Client: The target is bis(5'-nucleosyl)-tetraphosphatase [asymmetrical] from Solobacterium: MKKEKSCGAIVYRKQEGVIQFLLIHQALGHWTFPKGHVEDGETEQQTAYREIIEETGVEVSFEDGFRVVNTYSPKEDTLKDVIFFLAQPIGGHEEPQPSEVSDVRWLTCVEAHAIITYPSDRALLKKAIDHIRLRGDWKEY

The starting nanobody, numbered sequentially, is: QVQLQESGGGLVQPGGSLRLSCAASGSIDDSYPIGWYRQPPGKQREWVATIALTWLKLYADSVKGRFAISRDNAKNTVYLQMNDLKPEDTAVYYCNAPHDEEISWGQGTQVTVSS

Predicted structure:
């Protein structure tokens, strides 16, 4: 059994009173959160930071207290963990990675829920929303 | 797994219109977005448009304002209305709804824009 590990984040912002989430359209046809494989010597957050800027052009700051692991089998002999953090943008400019990402988009809660391809990513979105609500700072859309 | 079939392509003059259809063999799970893609001659397949449910519609910059994606759930069909067609819109057009980790492409439908 081979094991793979990727790291990424749910990146959110408040724009004119509305919470929005950063989604990517992968060239393979999936709408999902940015993530990618851990490289040697990286911490999980270093991987997530690097992959987010590579895929989306966005620089992020991670929040404490949110770390969710999704585990699945991408092929018969492989088990993959994807670790997700919660983050907010601190810089950069949206720029899709040419060969792997065809679009980068800020979407409201309702839009993100509708467009996300996989049920596990929709469940992850719900966990992120619940975490943000417990802080008492934002309206849900 | 739902089977998708593209149709509606053809030869059209610049400035003309075509409507492509993406018919599903069974009920489409509303939680999965459906997209249109195209492969121009000698180029890689590129994203054109995505619809989620019946109302969330996103477009590539190259087609925004000219193309309109729509969904008729009663017919299990997604449409791509293509207006003001240009020679650079010439391509094989594909629809796809990635349901699982796996994506499979159909035969597509040819659109040729030529004077």
């Amino acid at each position: 059994m081979k094991k793979e590990k990727s790291c990424g984040a749910i990146v959110y912002r408040k724009q004119e009173g509305v919470i929005q989430f950063l989604l990517i359209h992968q060239a393979l046809g999936h709408w999902t959160f940015p993530k990618g494989h851990v490289e040697d010597g990286e911490t999980e957050q270093q991987t997530a930071y690097r992959e987010i800027i590579e895929e989306t052009g966005v620089e992020v700051s991670f929040e404490d207290g949110f770390r969710v692991v999704n585990t699945y089998s991408p092929k018969e002999d492989t088990l993959k963990d994807v670790i997700f953090f919660l983050a907010q943008p601190i810089g950069g400019h949206e720029e899709p990675q040419p060969s792997e990402v065809s679009d980068v988009r800020w979407l409201t809660c309702v839009e993100a829920h509708a467009i996300i391809t996989y049920p596990s990513d929709r469940a992850l979105l719900k966990k992120a929303i619940d975490h943000i609500r417990l802080r008492g700072d934002w309206k849900e859309y | 797994q739902v089977q998708l079939q593209e149709s509606g392509g053809g030869l059209v003059q610049p400035g003309g219109s075509l409507r492509l259809s993406c018919a599903a063999s069974g009920s489409i799970d509303d939680s999965y977005p459906i997209g249109w893609y195209r492969q121009p001659p000698g180029k890689q397949r590129e994203w054109v448009a995505t619809i989620a449910l019946t109302w969330l519609k996103l477009y590539a910059d190259s087609v925004k304002g000219r193309f309109a994606i729509s969904r008729d759930n009663a017919k299990n069909t997604v449409y791509l209305q293509m207006n003001d067609l240009k020679p650079e819109d010439t391509a094989v057009y594909y629809c796809n709804a990635p349901h699982d980790e796996e994506i499979s492409w159909g035969q597509g439908t040819q659109v040729t824009v030529s004077s």

Consultant: All structures and binding effects here are computational predictions rather than laboratory measurements.

Client: How should the A52V mutant rank against the starting design?

Consultant: Below it, by prediction. A52 in CDR2 rests against the target's helical A114 and I115. Valine yields no reliable pose, so crowding by its branched side chain is only an inference.

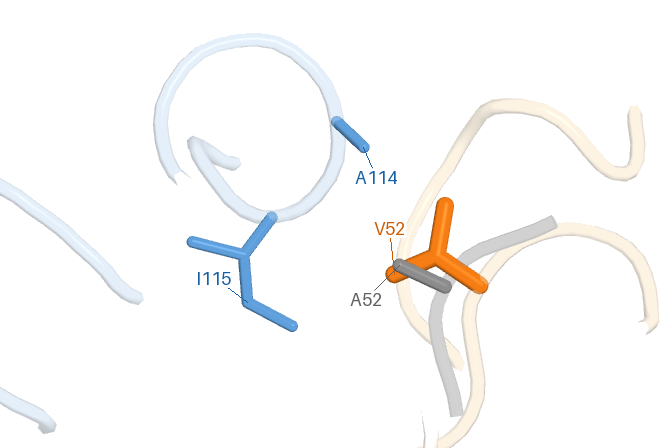
A52V beside target A114 and I115, with the old side chain gray, the new one orange and target residues blue. Each close-up shows one of several predicted models, with close polar atoms joined by dashes; the discussion ignores those that don't recur across predictions.

Client: Can P33Y out-bind the starting design?

Consultant: No, it is predicted to fall far short. P33 in CDR1 lies against target I115. The mutant's placement is uncertain, but a large aromatic ring may not fit where compact proline does.

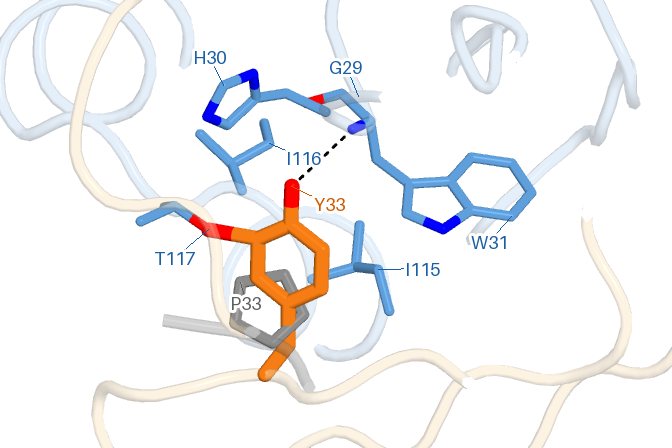
P33Y with target G29, H30, W31 and I115 to T117.

Client: Which way does P33L shift affinity?

Consultant: Downward; predicted affinity drops, again without a trustworthy pose. Leucine is nonpolar too, so proline's size or backbone rigidity probably matters beside target I115.

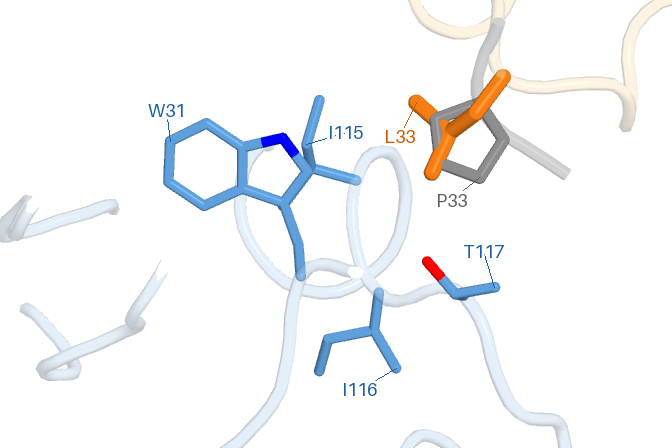
P33L with target W31, I115, I116 and T117.

Client: Does the nanobody bind better with L58D?

Consultant: No, much worse in the prediction. L58 in CDR2 sits against target W31, R105 and I115. Aspartate might seem a partner for the arginine, but no dependable pose emerges. Burying a charge against tryptophan and isoleucine is probably costly.

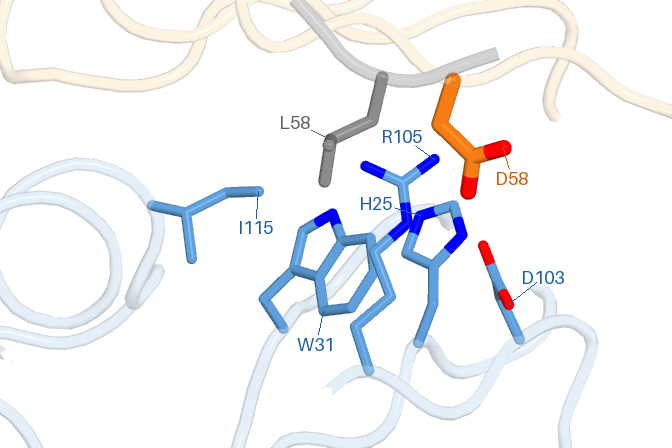
L58D with target H25, W31, D103, R105 and I115.

Client: Where does P98V rank?

Consultant: Above the starting design in predicted binding, so it becomes the working design. P98 in CDR3 only grazes target G29, H30 and T117, whereas valine packs against T117. The binder's Y32 also reaches target P119 and R122, and its Y37 hydrogen-bonds to the target's G29 backbone, though I103 leaves target H30. Removing proline may let the loop settle more snugly.

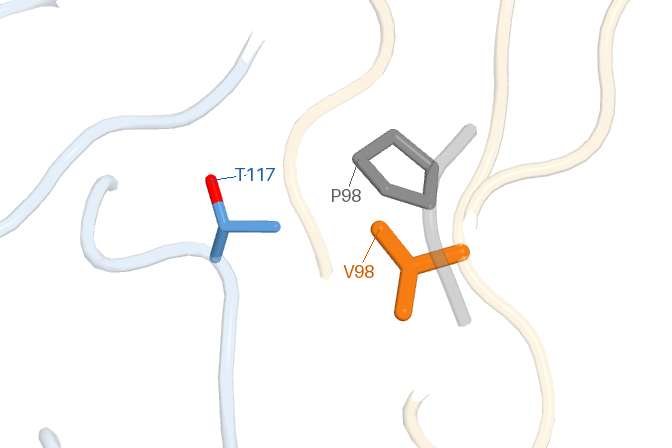
P98V by target T117, with the old binder overlaid on the new pose.

Client: Can D100G out-bind the working design?

Consultant: Yes, by a wide predicted margin, and it is kept. D100 in CDR3 has no lasting target contact. Glycine just brushes target P119, while the binder's Y32 gains target T117. These modest changes hardly explain the gain; glycine may allow a backbone shape that other residues resist.

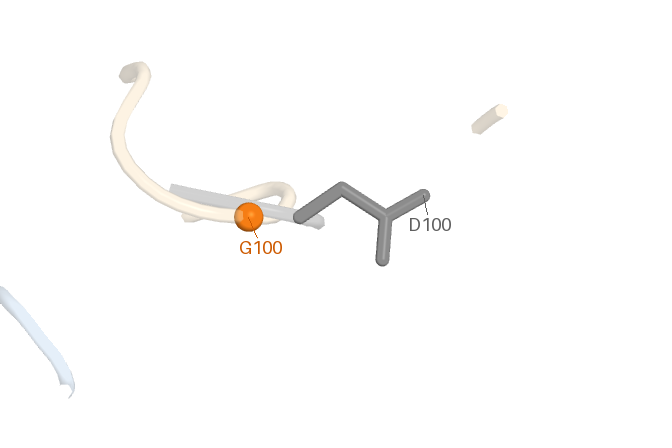
D100G, with no target residue near enough to draw.

Client: Which way do L53K and I103V together move affinity?

Consultant: Upward, the prediction says, and both join the working design. In CDR2, lysine keeps leucine's contact with target A114. In CDR3, I103 lies against target T117 and Y118, while valine only skims L28 and H30. The binder's W55 gains target A114, its Y59 backbone bonds to target R105, and its N96 bonds to the target's L28 backbone. Meanwhile its S31 loses a backbone bond to target R122, and its Y32 leaves T117 and P119. Neither substitution can be credited separately.

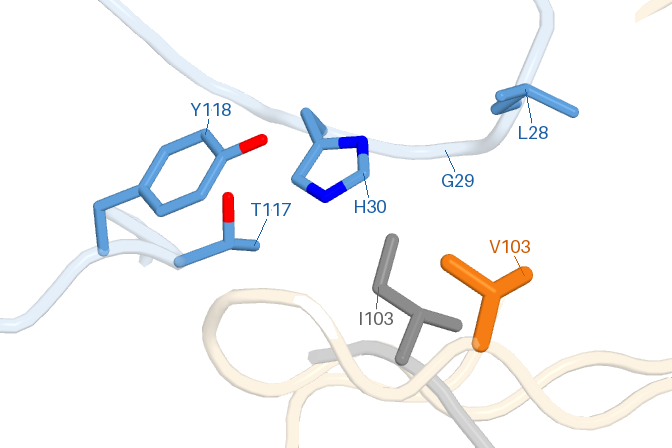
I103V with target L28 to H30, T117 and Y118.

Client: Is binding better with L58F and G100M?

Consultant: No, it is predicted to be far worse. In the working design as now modelled, the G100 backbone hydrogen-bonds to target H30 and to the backbone of T117. Methionine keeps the H30 bond and touches P119, but loses the T117 bond. F58 trades target I115 for L107, and the binder's W47 and T50 come off target W31. Either larger side chain could be responsible.

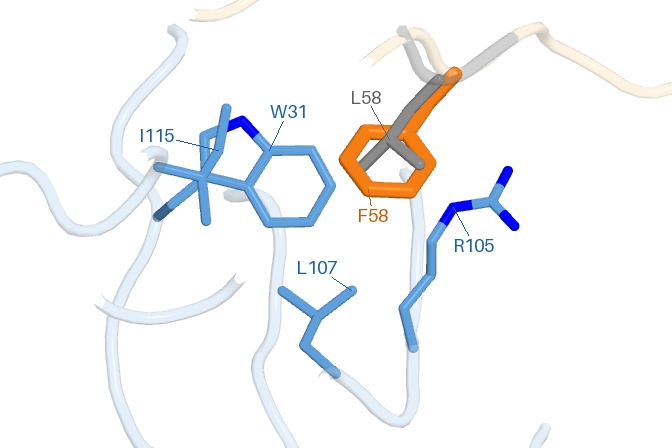
L58F with target W31, R105, L107 and I115.

Client: How does A52P rank against the working design?

Consultant: Far below it in predicted binding. Proline still touches target A114 and I115, but its neighbours suffer: T50 loses target W31, W55 loses E111 and L56 loses I115. The ring probably distorts the fit of CDR2.

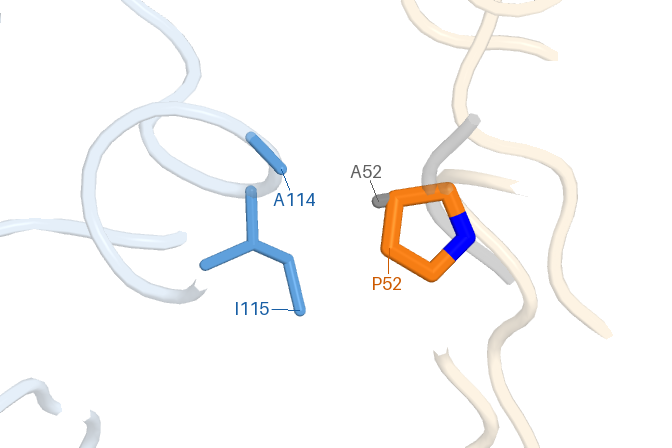
A52P with target A114 and I115.

Client: Can V98N out-bind the working design?

Consultant: No, it is expected to fall short. V98 now nestles against target G29, H30 and T117. Asparagine hydrogen-bonds to H30 and the G29 backbone but gives up T117, and the binder's N96 and G100 lose their bonds to the target's L28 and T117 backbones. The new polar contacts apparently do not repay that disruption.

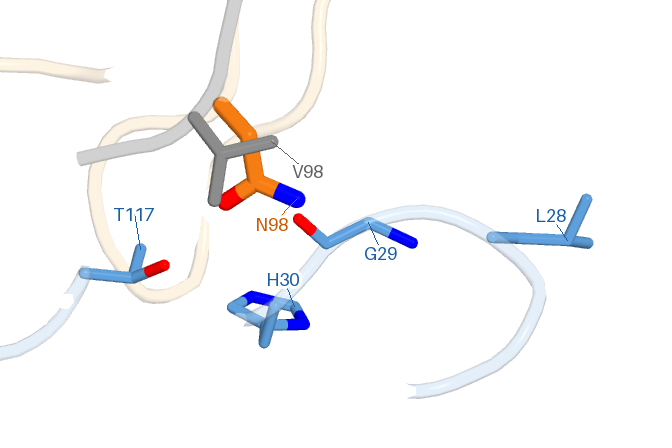
V98N with target L28, G29, H30 and T117.

Client: What does G100D do to affinity?

Consultant: Predicted affinity drops. Restoring aspartate removes glycine's backbone bonds to target H30 and T117, with no stable contact in their place, and the binder's N96 loses target L28. This supports the idea that glycine lets the main chain approach the target.

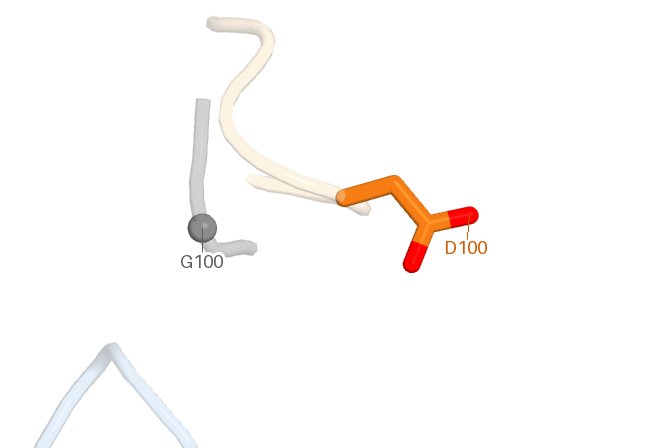
G100D with the old binder overlaid on the new pose and no target residue within drawing range.

Client: Does A52R improve binding?

Consultant: No, the prediction is much worse. Arginine hydrogen-bonds to the backbones of target A114 and I116, but gives up alanine's contact with I115 and brings positive charge near target R122. The binder's T50, K53 and V98 lose target W31, A114 and T117, respectively. Bulk is the likely problem, perhaps compounded by repulsion.

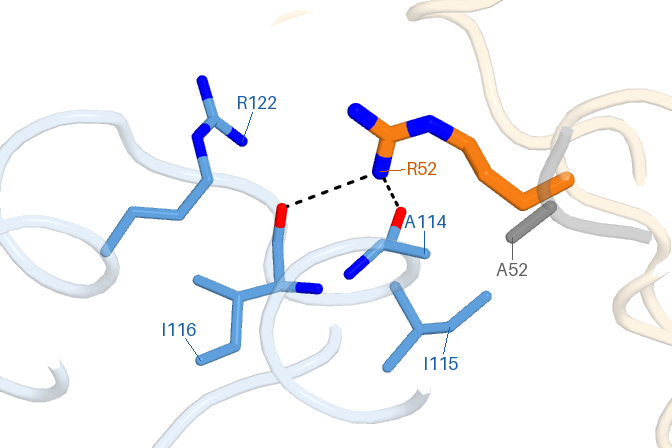
A52R with target A114, I115, I116 and R122.

Client: Where does the mutant with V98L and G100I rank?

Consultant: Far below the working design, as computed. Leucine keeps target G29 and H30 but loses T117. I100 exchanges glycine's bonds for packing and a backbone bond with target Y118. The binder's R45 and W105 gain target L28, while its N96 loses the bond there. CDR3 seems to sit differently, though the blame cannot be divided.

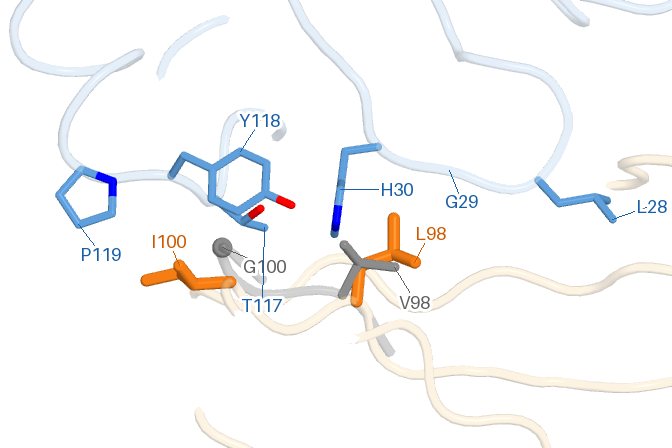
V98L and G100I with target L28 to H30 and T117 to P119.

Client: Can G100R out-bind the working design?

Consultant: No, it trails badly in the prediction. Arginine finds no lasting partner, and glycine's bonds to target H30 and T117 disappear. The binder's N96 and V98 also lose target L28 and G29, though its E101 gains P119. Since both charges fare poorly here, having a side chain at all may be the trouble.

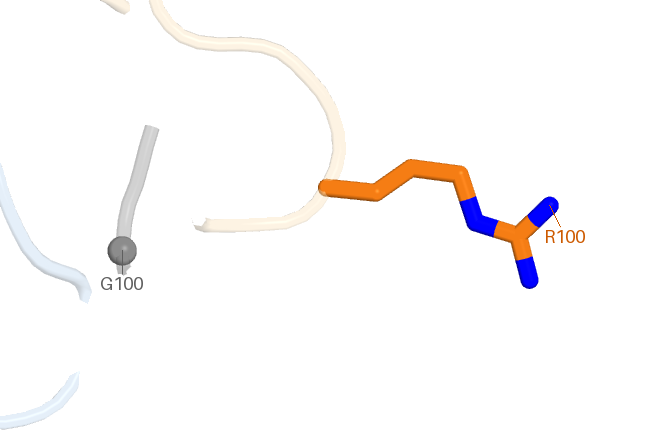
G100R with the old binder overlaid on the new pose and no target residue close enough to show.

Client: Which way does L58P shift affinity?

Consultant: Neither way; predicted affinity is about unchanged, so leucine stays. Proline covers the same target W31, R105 and I115, and the binder's T50 adds a hydrogen bond to W31. A modest nonpolar side chain seems sufficient here.

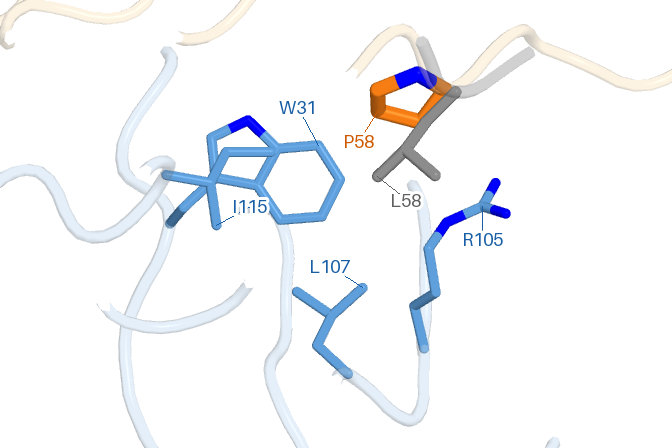
L58P with target W31, R105, L107 and I115.

Client: Does the nanobody bind better with G100S and E101L?

Consultant: No, it is modelled as far worse. In CDR3, leucine lies against target Y118 just as glutamate does, while serine loses glycine's bonds to target H30 and T117. That points toward position 100, but losing the glutamate may also contribute.

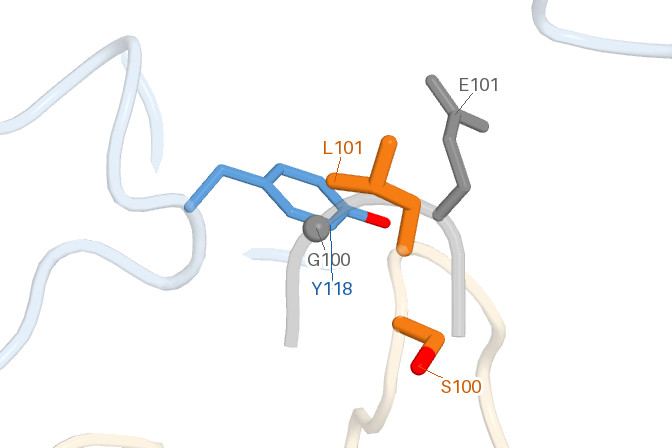
G100S and E101L by target Y118, with the old binder overlaid on the new pose.

Client: How should A52L rank?

Consultant: Far below the working design, by prediction. Leucine retains target A114 and I115, but the binder's W47 and T50 lose target W31, and its K53 loses A114. Anything larger than alanine seems to pry this surface away.

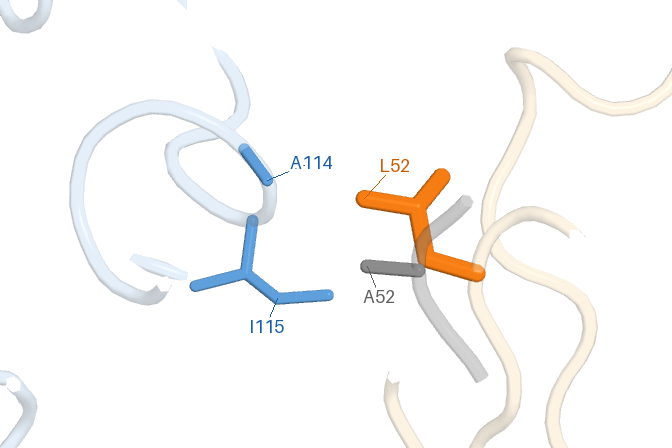
A52L with target A114 and I115.

Client: Can T50I with L58F out-bind the working design?

Consultant: No, its predicted binding is far weaker. T50 in CDR2 and L58 both rest on target W31 and I115. Enlarging both may overfill that patch, but the pose is too uncertain to tell, and neither change is isolated.

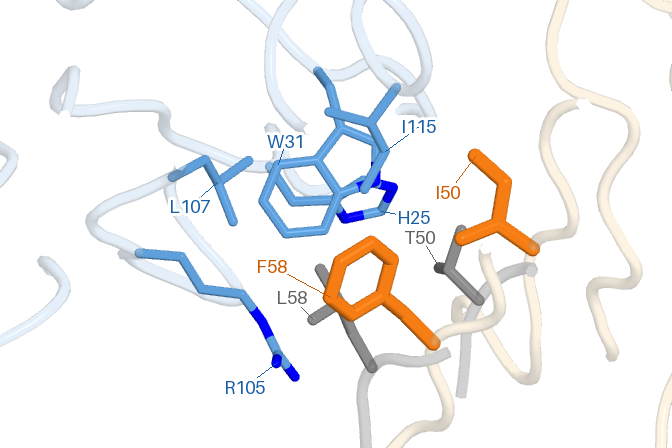
L58F and T50I with target H25, W31, R105, L107 and I115.

Client: Which design is best overall?

Consultant: The one carrying L53K, P98V, D100G and I103V. It is predicted to bind far better than the start, with a confidently modelled interface: QVQLQESGGGLVQPGGSLRLSCAASGSIDDSYPIGWYRQPPGKQREWVATIAKTWLKLYADSVKGRFAISRDNAKNTVYLQMNDLKPEDTAVYYCNAVHGEEVSWGQGTQVTVSS

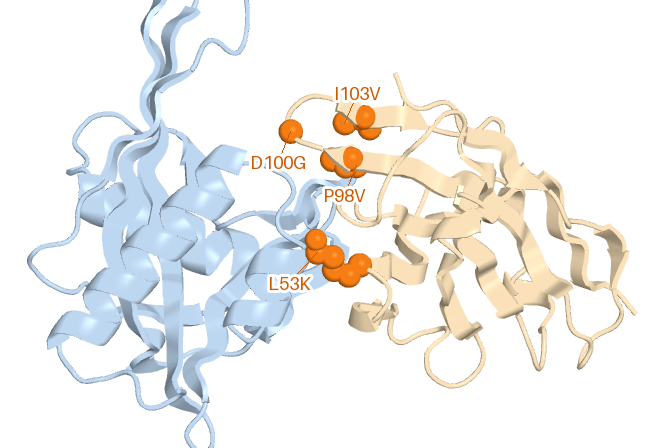
The final complex, with the target pale blue, the binder pale orange and side chains that differ from the start as orange spheres.

Client: What does this target want from a binder?

Consultant: The predictions favor compact side chains around target W31, A114 and I115: the binder's P33, T50 and A52, with leucine or proline at 58. Around these, the binder's aromatic Y37 and W47 meet target H25, and its W55 and L56 cover the helix near E111, though none of those was varied.

In CDR3, they favor valine at 98 against target G29, H30 and T117, and glycine at 100, whose backbone bonds to H30 and T117. The binder's N96 bonds to the target's L28 backbone, and its E101 rests on Y118.

They argue against bulk at 33 and 52, aspartate at 58, asparagine at 98 and any replacement tried for G100. Phenylalanine at 58 is suspect, though it appears only in pairs. Extra hydrogen bonds do not appear to compensate for disturbing the close fit.